# Design notebook: a minibinder against a Nudix hydrolase domain protein

The target is a Nudix hydrolase domain-containing protein from Actinomycetes; the sequence used may be one domain of it. Nudix enzymes typically hydrolyze nucleoside diphosphates linked to another group.

Target sequence: MAELPRHSVSVAGVVVRDDGRILVIRRADDGRWEPPGGVLELDETFEEGVRREVREETGVAVTVTRLTGVYKNLRRGVVALVFHCTPRTAREVGSSGGASPVDPPVGPRDGEAREVRWMSRDEVERMMLPAYAVRVGDAMARSGVAVRVHDGAVLLDTSAP

The binder is a 94-residue helical minibinder, and the first baseline is this sequence.

Starting binder sequence: SLSEEELREKFSKLLPPDLKEEQRKYLVDVLVNFSIMTEVHQENYDEGKISKDVLKEEVEDLYSIAKNKIEKKGGDKKKALEILKKLKDDILSQ

Co-folded model of the target and the binder:
Amino acid sequence: MAELPRHSVSVAGVVVRDDGRILVIRRADDGRWEPPGGVLELDETFEEGVRREVREETGVAVTVTRLTGVYKNLRRGVVALVFHCTPRTAREVGSSGGASPVDPPVGPRDGEAREVRWMSRDEVERMMLPAYAVRVGDAMARSGVAVRVHDGAVLLDTSAP
Amino acid sequence: SLSEEELREKFSKLLPPDLKEEQRKYLVDVLVNFSIMTEVHQENYDEGKISKDVLKEEVEDLYSIAKNKIEKKGGDKKKALEILKKLKDDILSQ
């Protein structure tokens, strides 16, 4: 009999710094710029997965604020859940009295990320493939959750709600 | 292969000298990113991680996206499109 269709679930964080720059990684396996993220583990909540992936790939600790979009990659069978996040300050990560000299390190943490950068919105539009650049805009919208379908590179023309 | 900084210098010199700074930066960013992404696919092909058909498909997709980004901006884009086409052709004619 045919196997049941299978999807993998990924989570990602659009991490917005107070100056509006966005935390992004360049993937080692294809050179693409994307928000940090990866496969959700079976024993994690969504927030736990986002915090873990962002920390592992970039060294940045984050507060996860809200779900901002759901993106289905038709070519690979991946459903990605993307969340707006803010970076935690040194005070938020546990210094007594609000004075910690240690910021989270910024840089590659595992073999999946080749580079880590804080990009402006304009850089995101120039450097990311359309299917991923749109996630930054979706996360910065005042409200709502985008639902989009793509082929790994560009959005696909599907019926809108 | 060239570093990102070396690629930026190379493409900036190849583009017309009278471009506005923001137009130049835009075109250089698009060309550099295309070159880096396609270089990773080329490396994967050279290492046997992907087939030649996959390499061709990925490079053609990236080319189409980069071309569209260049065409969306106003101004003189002819040289940028020529550079992009040559980058693609050099990869796919091997």

The site on the target combines a strand and loop stretch (R26 to W33), a helix with the loop after it (E123 to P130), and R75 in a separate loop. It is rich in arginine, with R26, R32, R75, R117 and R126 all within reach, but it also has greasy surface at M127, L129 and P130. The binder covers it mainly with helices 2 and 3, while helix 1 reaches R117.

No measured binding enters these notes: structures and outcomes alike are computed, and whether any design really binds is unknown. Each design below is compared with the current baseline.

## 1. I65V

The mutation I65V, in binder helix 3, is favored by the calculation, and it enters the baseline. I65 sits against target residues L129, P130 and V154. V65 keeps the first two contacts and loses the one with V154. Both side chains are greasy and branched, so the character of the patch is unchanged; perhaps the slightly smaller valine simply fits better beside L129 and P130.

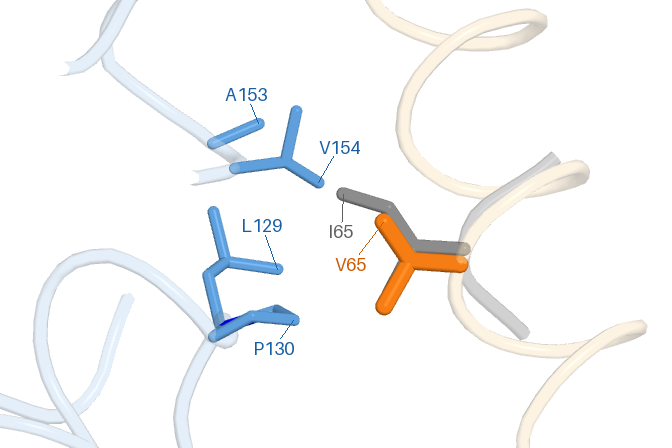
I65V in close-up, old side chain gray, new one orange, and target residues L129, P130, A153 and V154 blue. In every panel, a dashed line is a polar contact in that particular model; some don't hold up in repeat predictions, and the text doesn't count them.

## 2. E4D + M37E

The pair E4D, in helix 1, and M37E, in helix 2, is disfavored by the calculation, so the baseline stands. E4 forms a salt bridge with the target's R117, and the shorter D4 only grazes it. M37 lies against G31 and R32; E37 keeps just slight contacts around that loop. K69 also loses a hydrogen bond to the backbone of E125. A likely reason is that a charged group replaces greasy contact at 37, though the two mutations cannot be separated here.

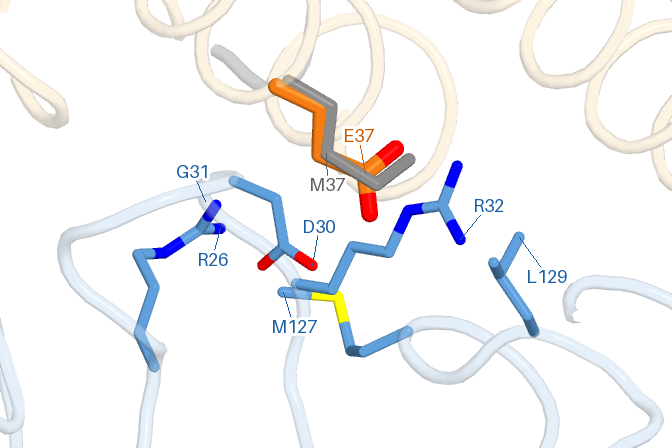
M37E in close-up, with target residues R26, D30, G31, R32, M127 and L129.

## 3. Y26D + E57Y

Y26D in helix 2, combined with E57Y in helix 3, is strongly disfavored by the calculation and is dropped. In the baseline, Y26 rests its ring on the target's R126, and E57 has a slight contact with R75. The model gives no trustworthy placement for the new pair, so its contacts cannot be read. Aspartate could in principle attract R126, but it lacks the broad aromatic face of tyrosine, which may matter more.

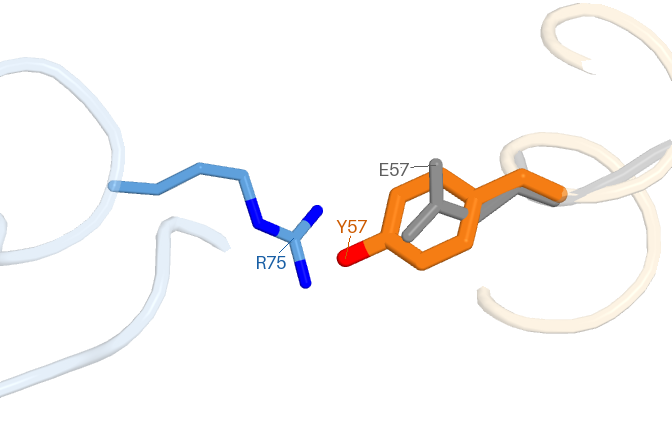
E57Y laid onto the earlier design's pose, near target residue R75.

## 4. E58P

E58P, a single mutation in helix 3, is strongly disfavored by the calculation, and the baseline is unchanged. E58 makes a salt bridge with the target's R32. Proline has no charge to offer that arginine, and it is poorly tolerated inside helices, so it probably harms the binder's own fold as well. The predicted complex is no longer reliable.

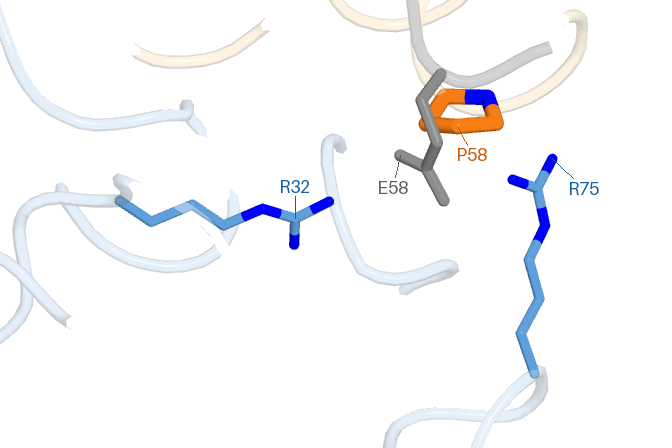
E58P in close-up, with target residues R32 and R75.

## 5. N33A + E57Q

The combination of N33A in helix 2 and E57Q in helix 3 is favored by the calculation and becomes the baseline. N33 hydrogen-bonds to the target's R26 and to the backbone of M127, and also touches the M127 side chain. A33 keeps only the contact with M127. Q57, like E57, has just a slight contact with R75. A gain despite two lost hydrogen bonds is surprising; one possible reason is that a small, nonpolar residue suits the space beside M127 better than a polar one. This design alone does not say which mutation matters.

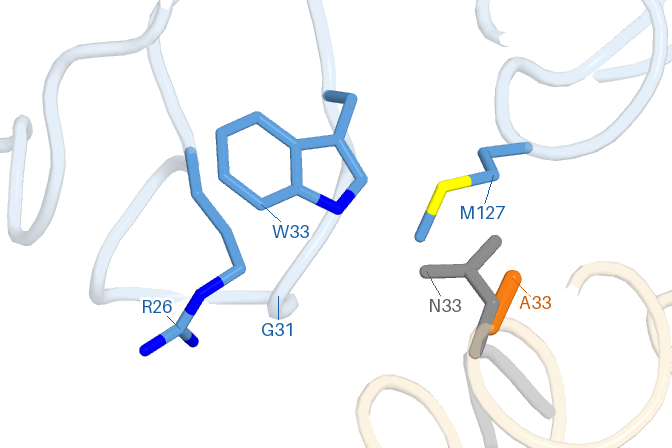
N33A in close-up, with target residues R26, G31, W33 and M127.

## 6. V30D + A33L

V30D and A33L, both in helix 2, are together strongly disfavored by the calculation, and neither is kept. V30 lightly touches the target's R126, whereas D30 has no lasting contact with the target. L33 still meets M127, as A33 does. Elsewhere, Q57 settles against R75, but E4 loses its salt bridge with R117 and D29 loses its packing against R126. The larger leucine may crowd the M127 contact, though the aspartate could equally be to blame.

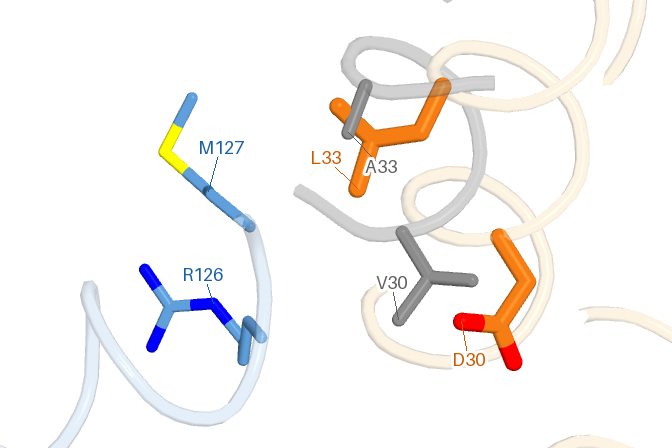
A33L and V30D in close-up, with target residues R126 and M127.

## 7. V30F + M37V

V30F with M37V, again both in helix 2, is strongly disfavored by the calculation; the baseline holds. V30 sits at the edge of the target's R126, and M37 covers G31, R32 and L129. The complex cannot be placed reliably with the new pair. Valine is greasy like methionine but shorter, so it may not cover the same surface, while phenylalanine adds bulk at 30. The result does not divide the blame.

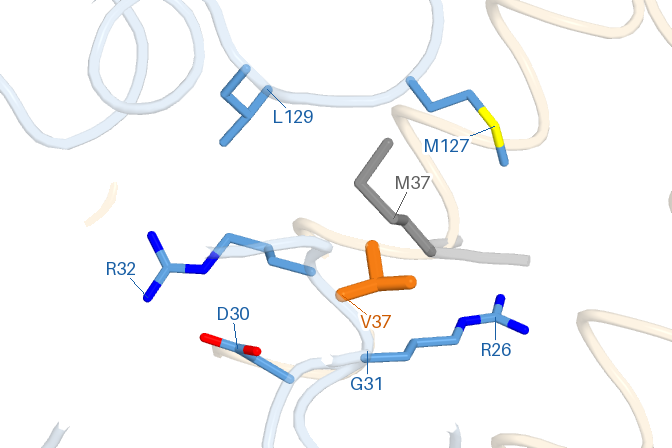
M37V in close-up, with target residues R26, D30, G31, R32, M127 and L129.

## 8. Q42L

Q42L, in helix 2, is neither favored nor disfavored by the calculation, and the baseline is retained. Neither Q42 nor L42 has a lasting contact with the target, which fits the lack of any clear effect.

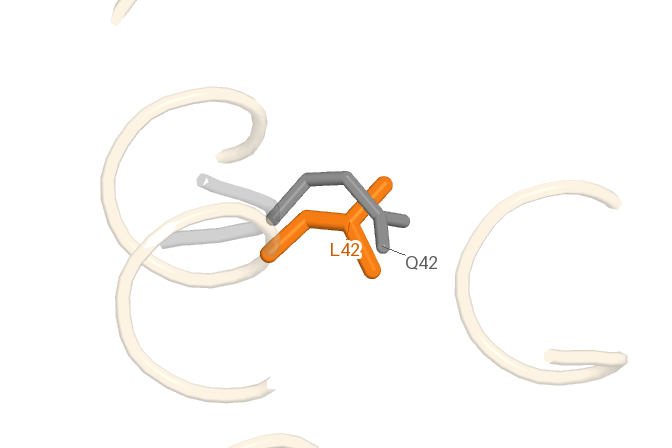
Q42L in close-up, where no target residue is near enough to be drawn.

## 9. K25N + M37Y

K25N and M37Y, both in helix 2, make a design that is strongly disfavored by the calculation. The baseline stays. K25 forms a salt bridge with the target's E123, despite lying near the like-charged R126; N25 has no lasting contact. Y37, by contrast, looks well connected: it covers G31, R32, W33 and L129 and hydrogen-bonds to the backbone of M127. Added contacts at 37 therefore do not rescue the design. Loss of the lysine's charge is one plausible cost, and the bulk of tyrosine another.

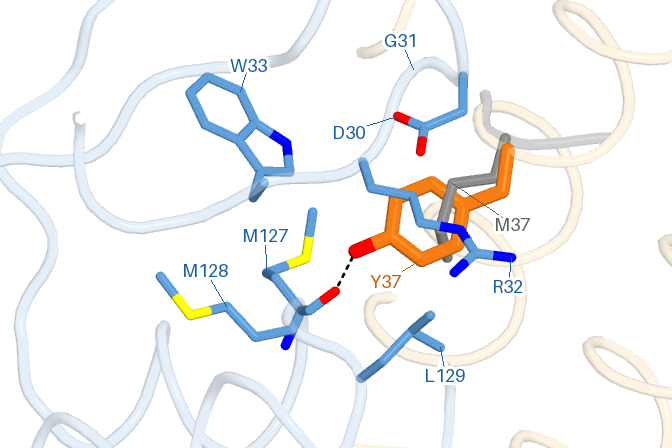
M37Y in close-up, with target residues D30, G31, R32, W33, M127, M128 and L129.

## 10. Y26F + K69L

Y26F in helix 2, paired with K69L in helix 3, is strongly disfavored by the calculation and is not carried forward. Y26 packs against the target's R126. K69 hydrogen-bonds to the backbone of E125, R126 and M128 and also lies along R126. With both changed, no dependable pose emerges. Leucine cannot make the lysine's hydrogen bonds, a likely cost; phenylalanine keeps the ring but drops the hydroxyl, and its share is unknown.

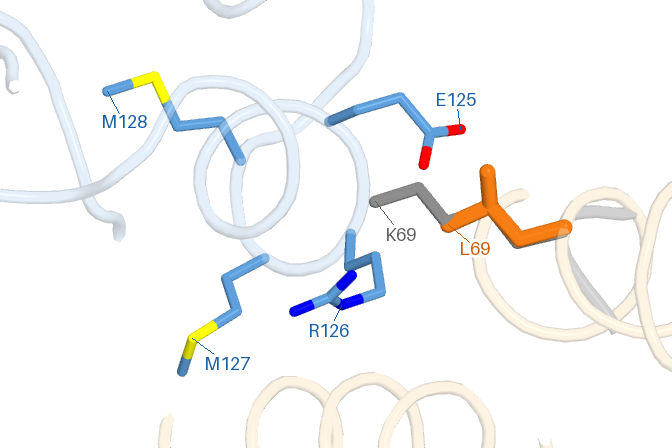
K69L laid onto the earlier design's pose, with target residues E125, R126, M127 and M128.

## 11. V65L + K69N

V65L and K69N, both in helix 3, are jointly strongly disfavored by the calculation, leaving the baseline in place. V65 packs on the target's L129 and P130, while K69 holds the backbone of E125, R126 and M128. The model offers no reliable arrangement for the replacements. Asparagine is polar but shorter and uncharged, so it may fail to replace the lysine's reach. Whether leucine at 65 also hurts cannot be told from this pair.

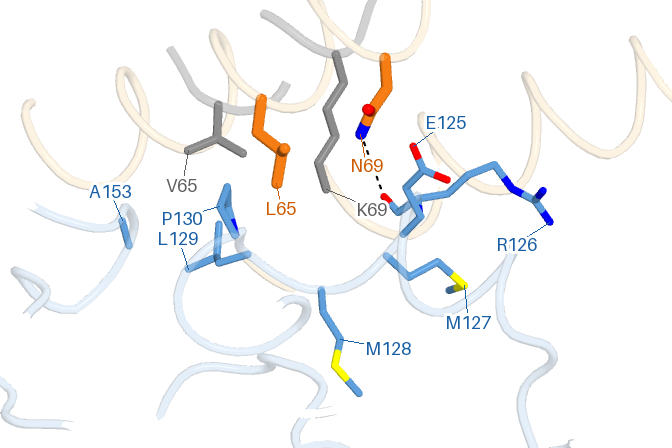
V65L and K69N in close-up, with target residues E125, R126, M127, M128, L129, P130 and A153.

## 12. Y26W + N44E

Y26W plus N44E, both in helix 2, is disfavored by the calculation, so the baseline remains. W26 still packs on the target's R126 and adds E125. N44 hydrogen-bonds to the backbone of D29 in the target, while E44 merely grazes that residue. Placing a negative charge beside an aspartate is a likely penalty, although the larger ring at 26 may contribute.

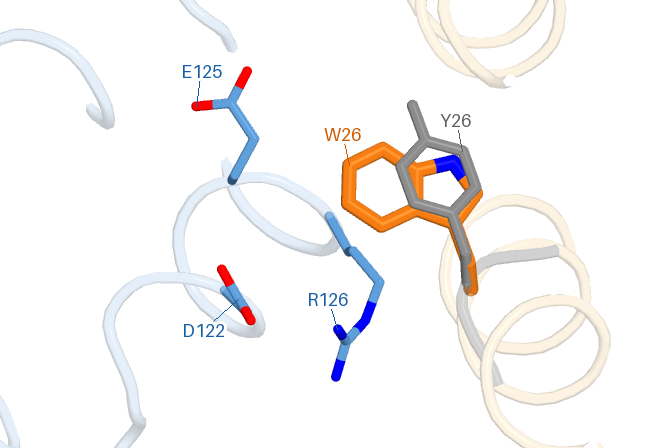
Y26W in close-up, with target residues D122, E125 and R126.

## 13. K25E

K25E, alone in helix 2, is disfavored by the calculation and is set aside. K25 pairs with the target's E123 and sits near R126, a like charge. E25 reverses this, forming a salt bridge with R126 and giving up the one with E123. On paper the exchange looks even, so the contacts do not explain the loss.

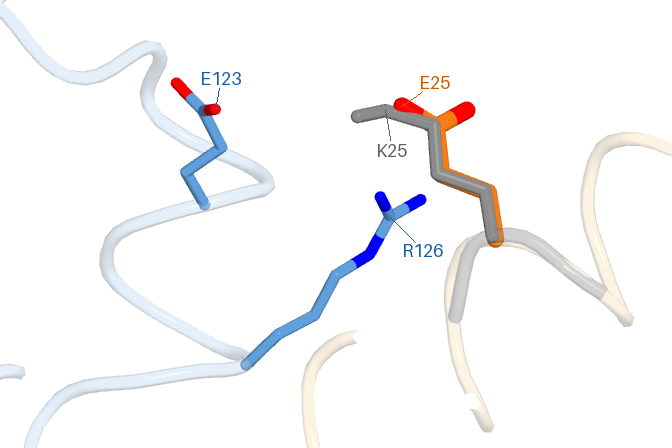
K25E in close-up, with target residues E123 and R126.

## 14. Q57E

Q57E, in helix 3, makes no clear difference in the calculation, and Q57 stays in the baseline. Both side chains have only a slight contact with the target's R75, so the charge seems to count for little here. This also sheds light on design 5: since reversing E57Q changes little, N33A probably supplied most of that gain.

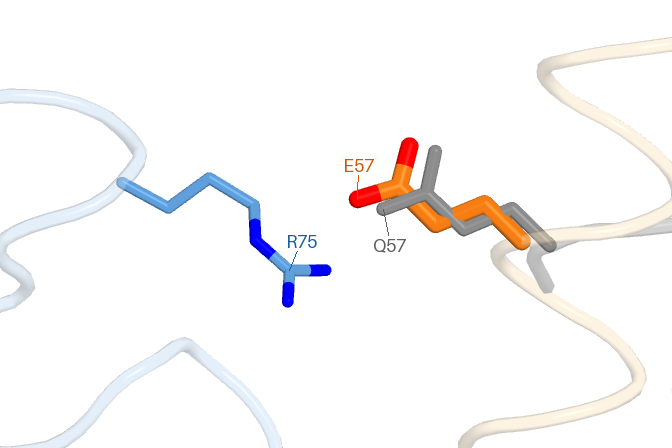
Q57E in close-up, with target residue R75.

## 15. D29N + E58L

D29N in helix 2, together with E58L in helix 3, is strongly disfavored by the calculation. The baseline is kept. The binder's D29 forms a salt bridge with the target's R126 and also touches M127; E58 forms one with R32. Both mutations remove a negative charge facing an arginine, a likely reason for the drop, but no reliable pose remains to show how the loss is shared.

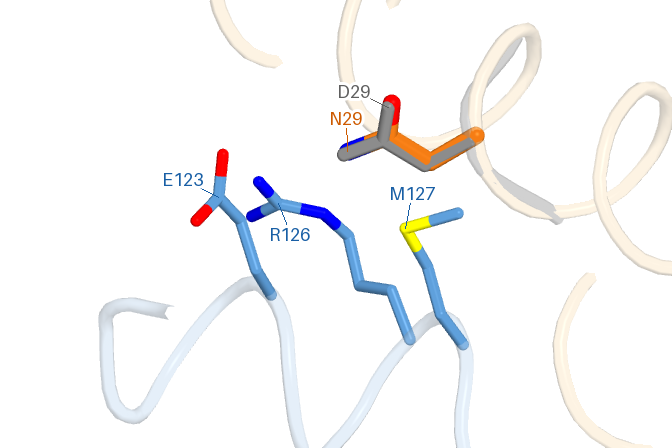
D29N laid onto the earlier design's pose, with target residues E123, R126 and M127.

## 16. D61R + K69L

D61R with K69L, both in helix 3, is strongly disfavored by the calculation, and the baseline does not move. D61 makes a salt bridge with the target's R75; R61 would set two positive charges against each other. K69L again removes the lysine that bonds to the backbone around R126. Either change could plausibly hurt, and the predicted complex is too uncertain to separate them.

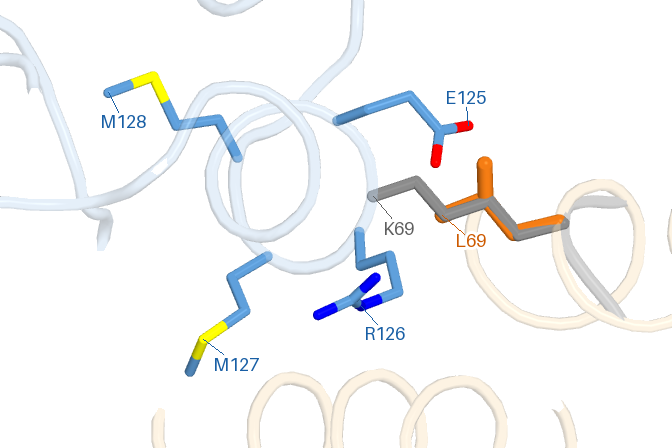
K69L laid onto the earlier design's pose, with target residues E125, R126, M127 and M128.

## 17. A33W + I36D

A33W and I36D, both in helix 2, are together strongly disfavored by the calculation and are dropped. W33 gains contacts, packing on the target's M127 and L129 and hydrogen-bonding to the backbone of M127. D36 trades the greasy contact of I36 with R26 for a salt bridge. Yet the whole binder shifts, and E4 loses its salt bridge with R117. Tryptophan is far larger than alanine, so it may force that shift, though I36D could share the cause.

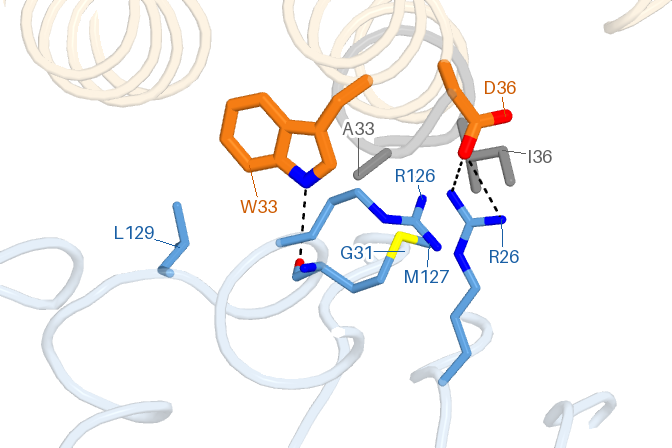
A33W and I36D in close-up, with target residues R26, G31, R126, M127 and L129.

## 18. K10I + L87I

K10I in helix 1, combined with L87I in helix 4, is favored by the calculation and becomes the baseline. None of the side chains, old or new, has a lasting contact with the target. The interface contacts therefore do not explain the gain; an effect on the binder's own packing is possible but not shown.

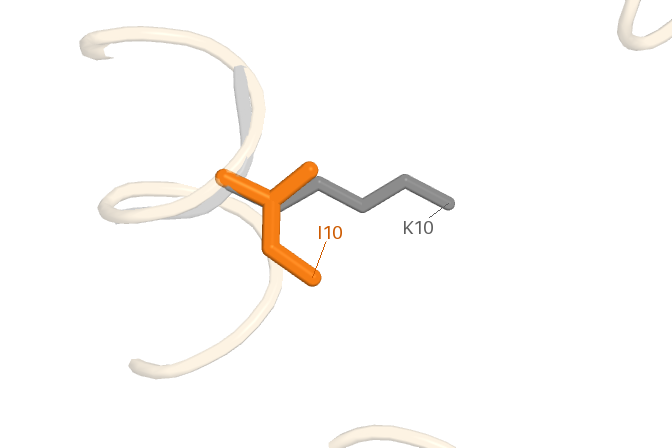
K10I in close-up, where no target residue is near enough to be drawn.

## The best design

Design 18 is the overall best, and the calculation strongly favors it over the starting binder. It carries I65V, N33A, E57Q, K10I and L87I.

Final binder sequence: SLSEEELREIFSKLLPPDLKEEQRKYLVDVLVAFSIMTEVHQENYDEGKISKDVLKQEVEDLYSVAKNKIEKKGGDKKKALEILKKIKDDILSQ

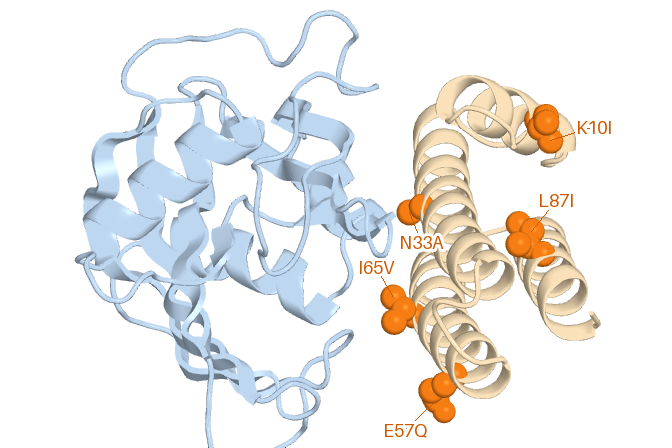
The whole final complex, target pale blue and binder pale orange, with the side chains that differ from the start shown as orange spheres.

## What this target wants from a binder

The predictions favor a binder that answers the target's arginines with acids and its greasy patch with modest, nonpolar side chains. In the final model, E4 pairs with R117, D29 with R126, E58 with R32 and D61 with R75. Keeping these acids looks prudent, though only E58 is tested by itself, and only with proline, which may also break the helix. An acid is not helpful everywhere: K25, near E123, is preferred to glutamate, and at 57 charge hardly matters.

Around M127, L129 and P130, size appears to matter. Valine at 65 is preferred to isoleucine, and alanine at 33 probably to asparagine. Leucine and tryptophan at 33 appear only in losing pairs, so avoiding bulk there is a reasonable but unproven rule. M37 is best left as a long, flexible, greasy residue; glutamate, valine and tyrosine all fall in pairs.

Y26 against R126, and K69 on the backbone of E125, R126 and M128, are also worth keeping. Every design that changes either one loses, but always with a partner mutation. Finally, more contacts do not guarantee a better prediction, and positions away from the target, such as 10 and 87, can still matter.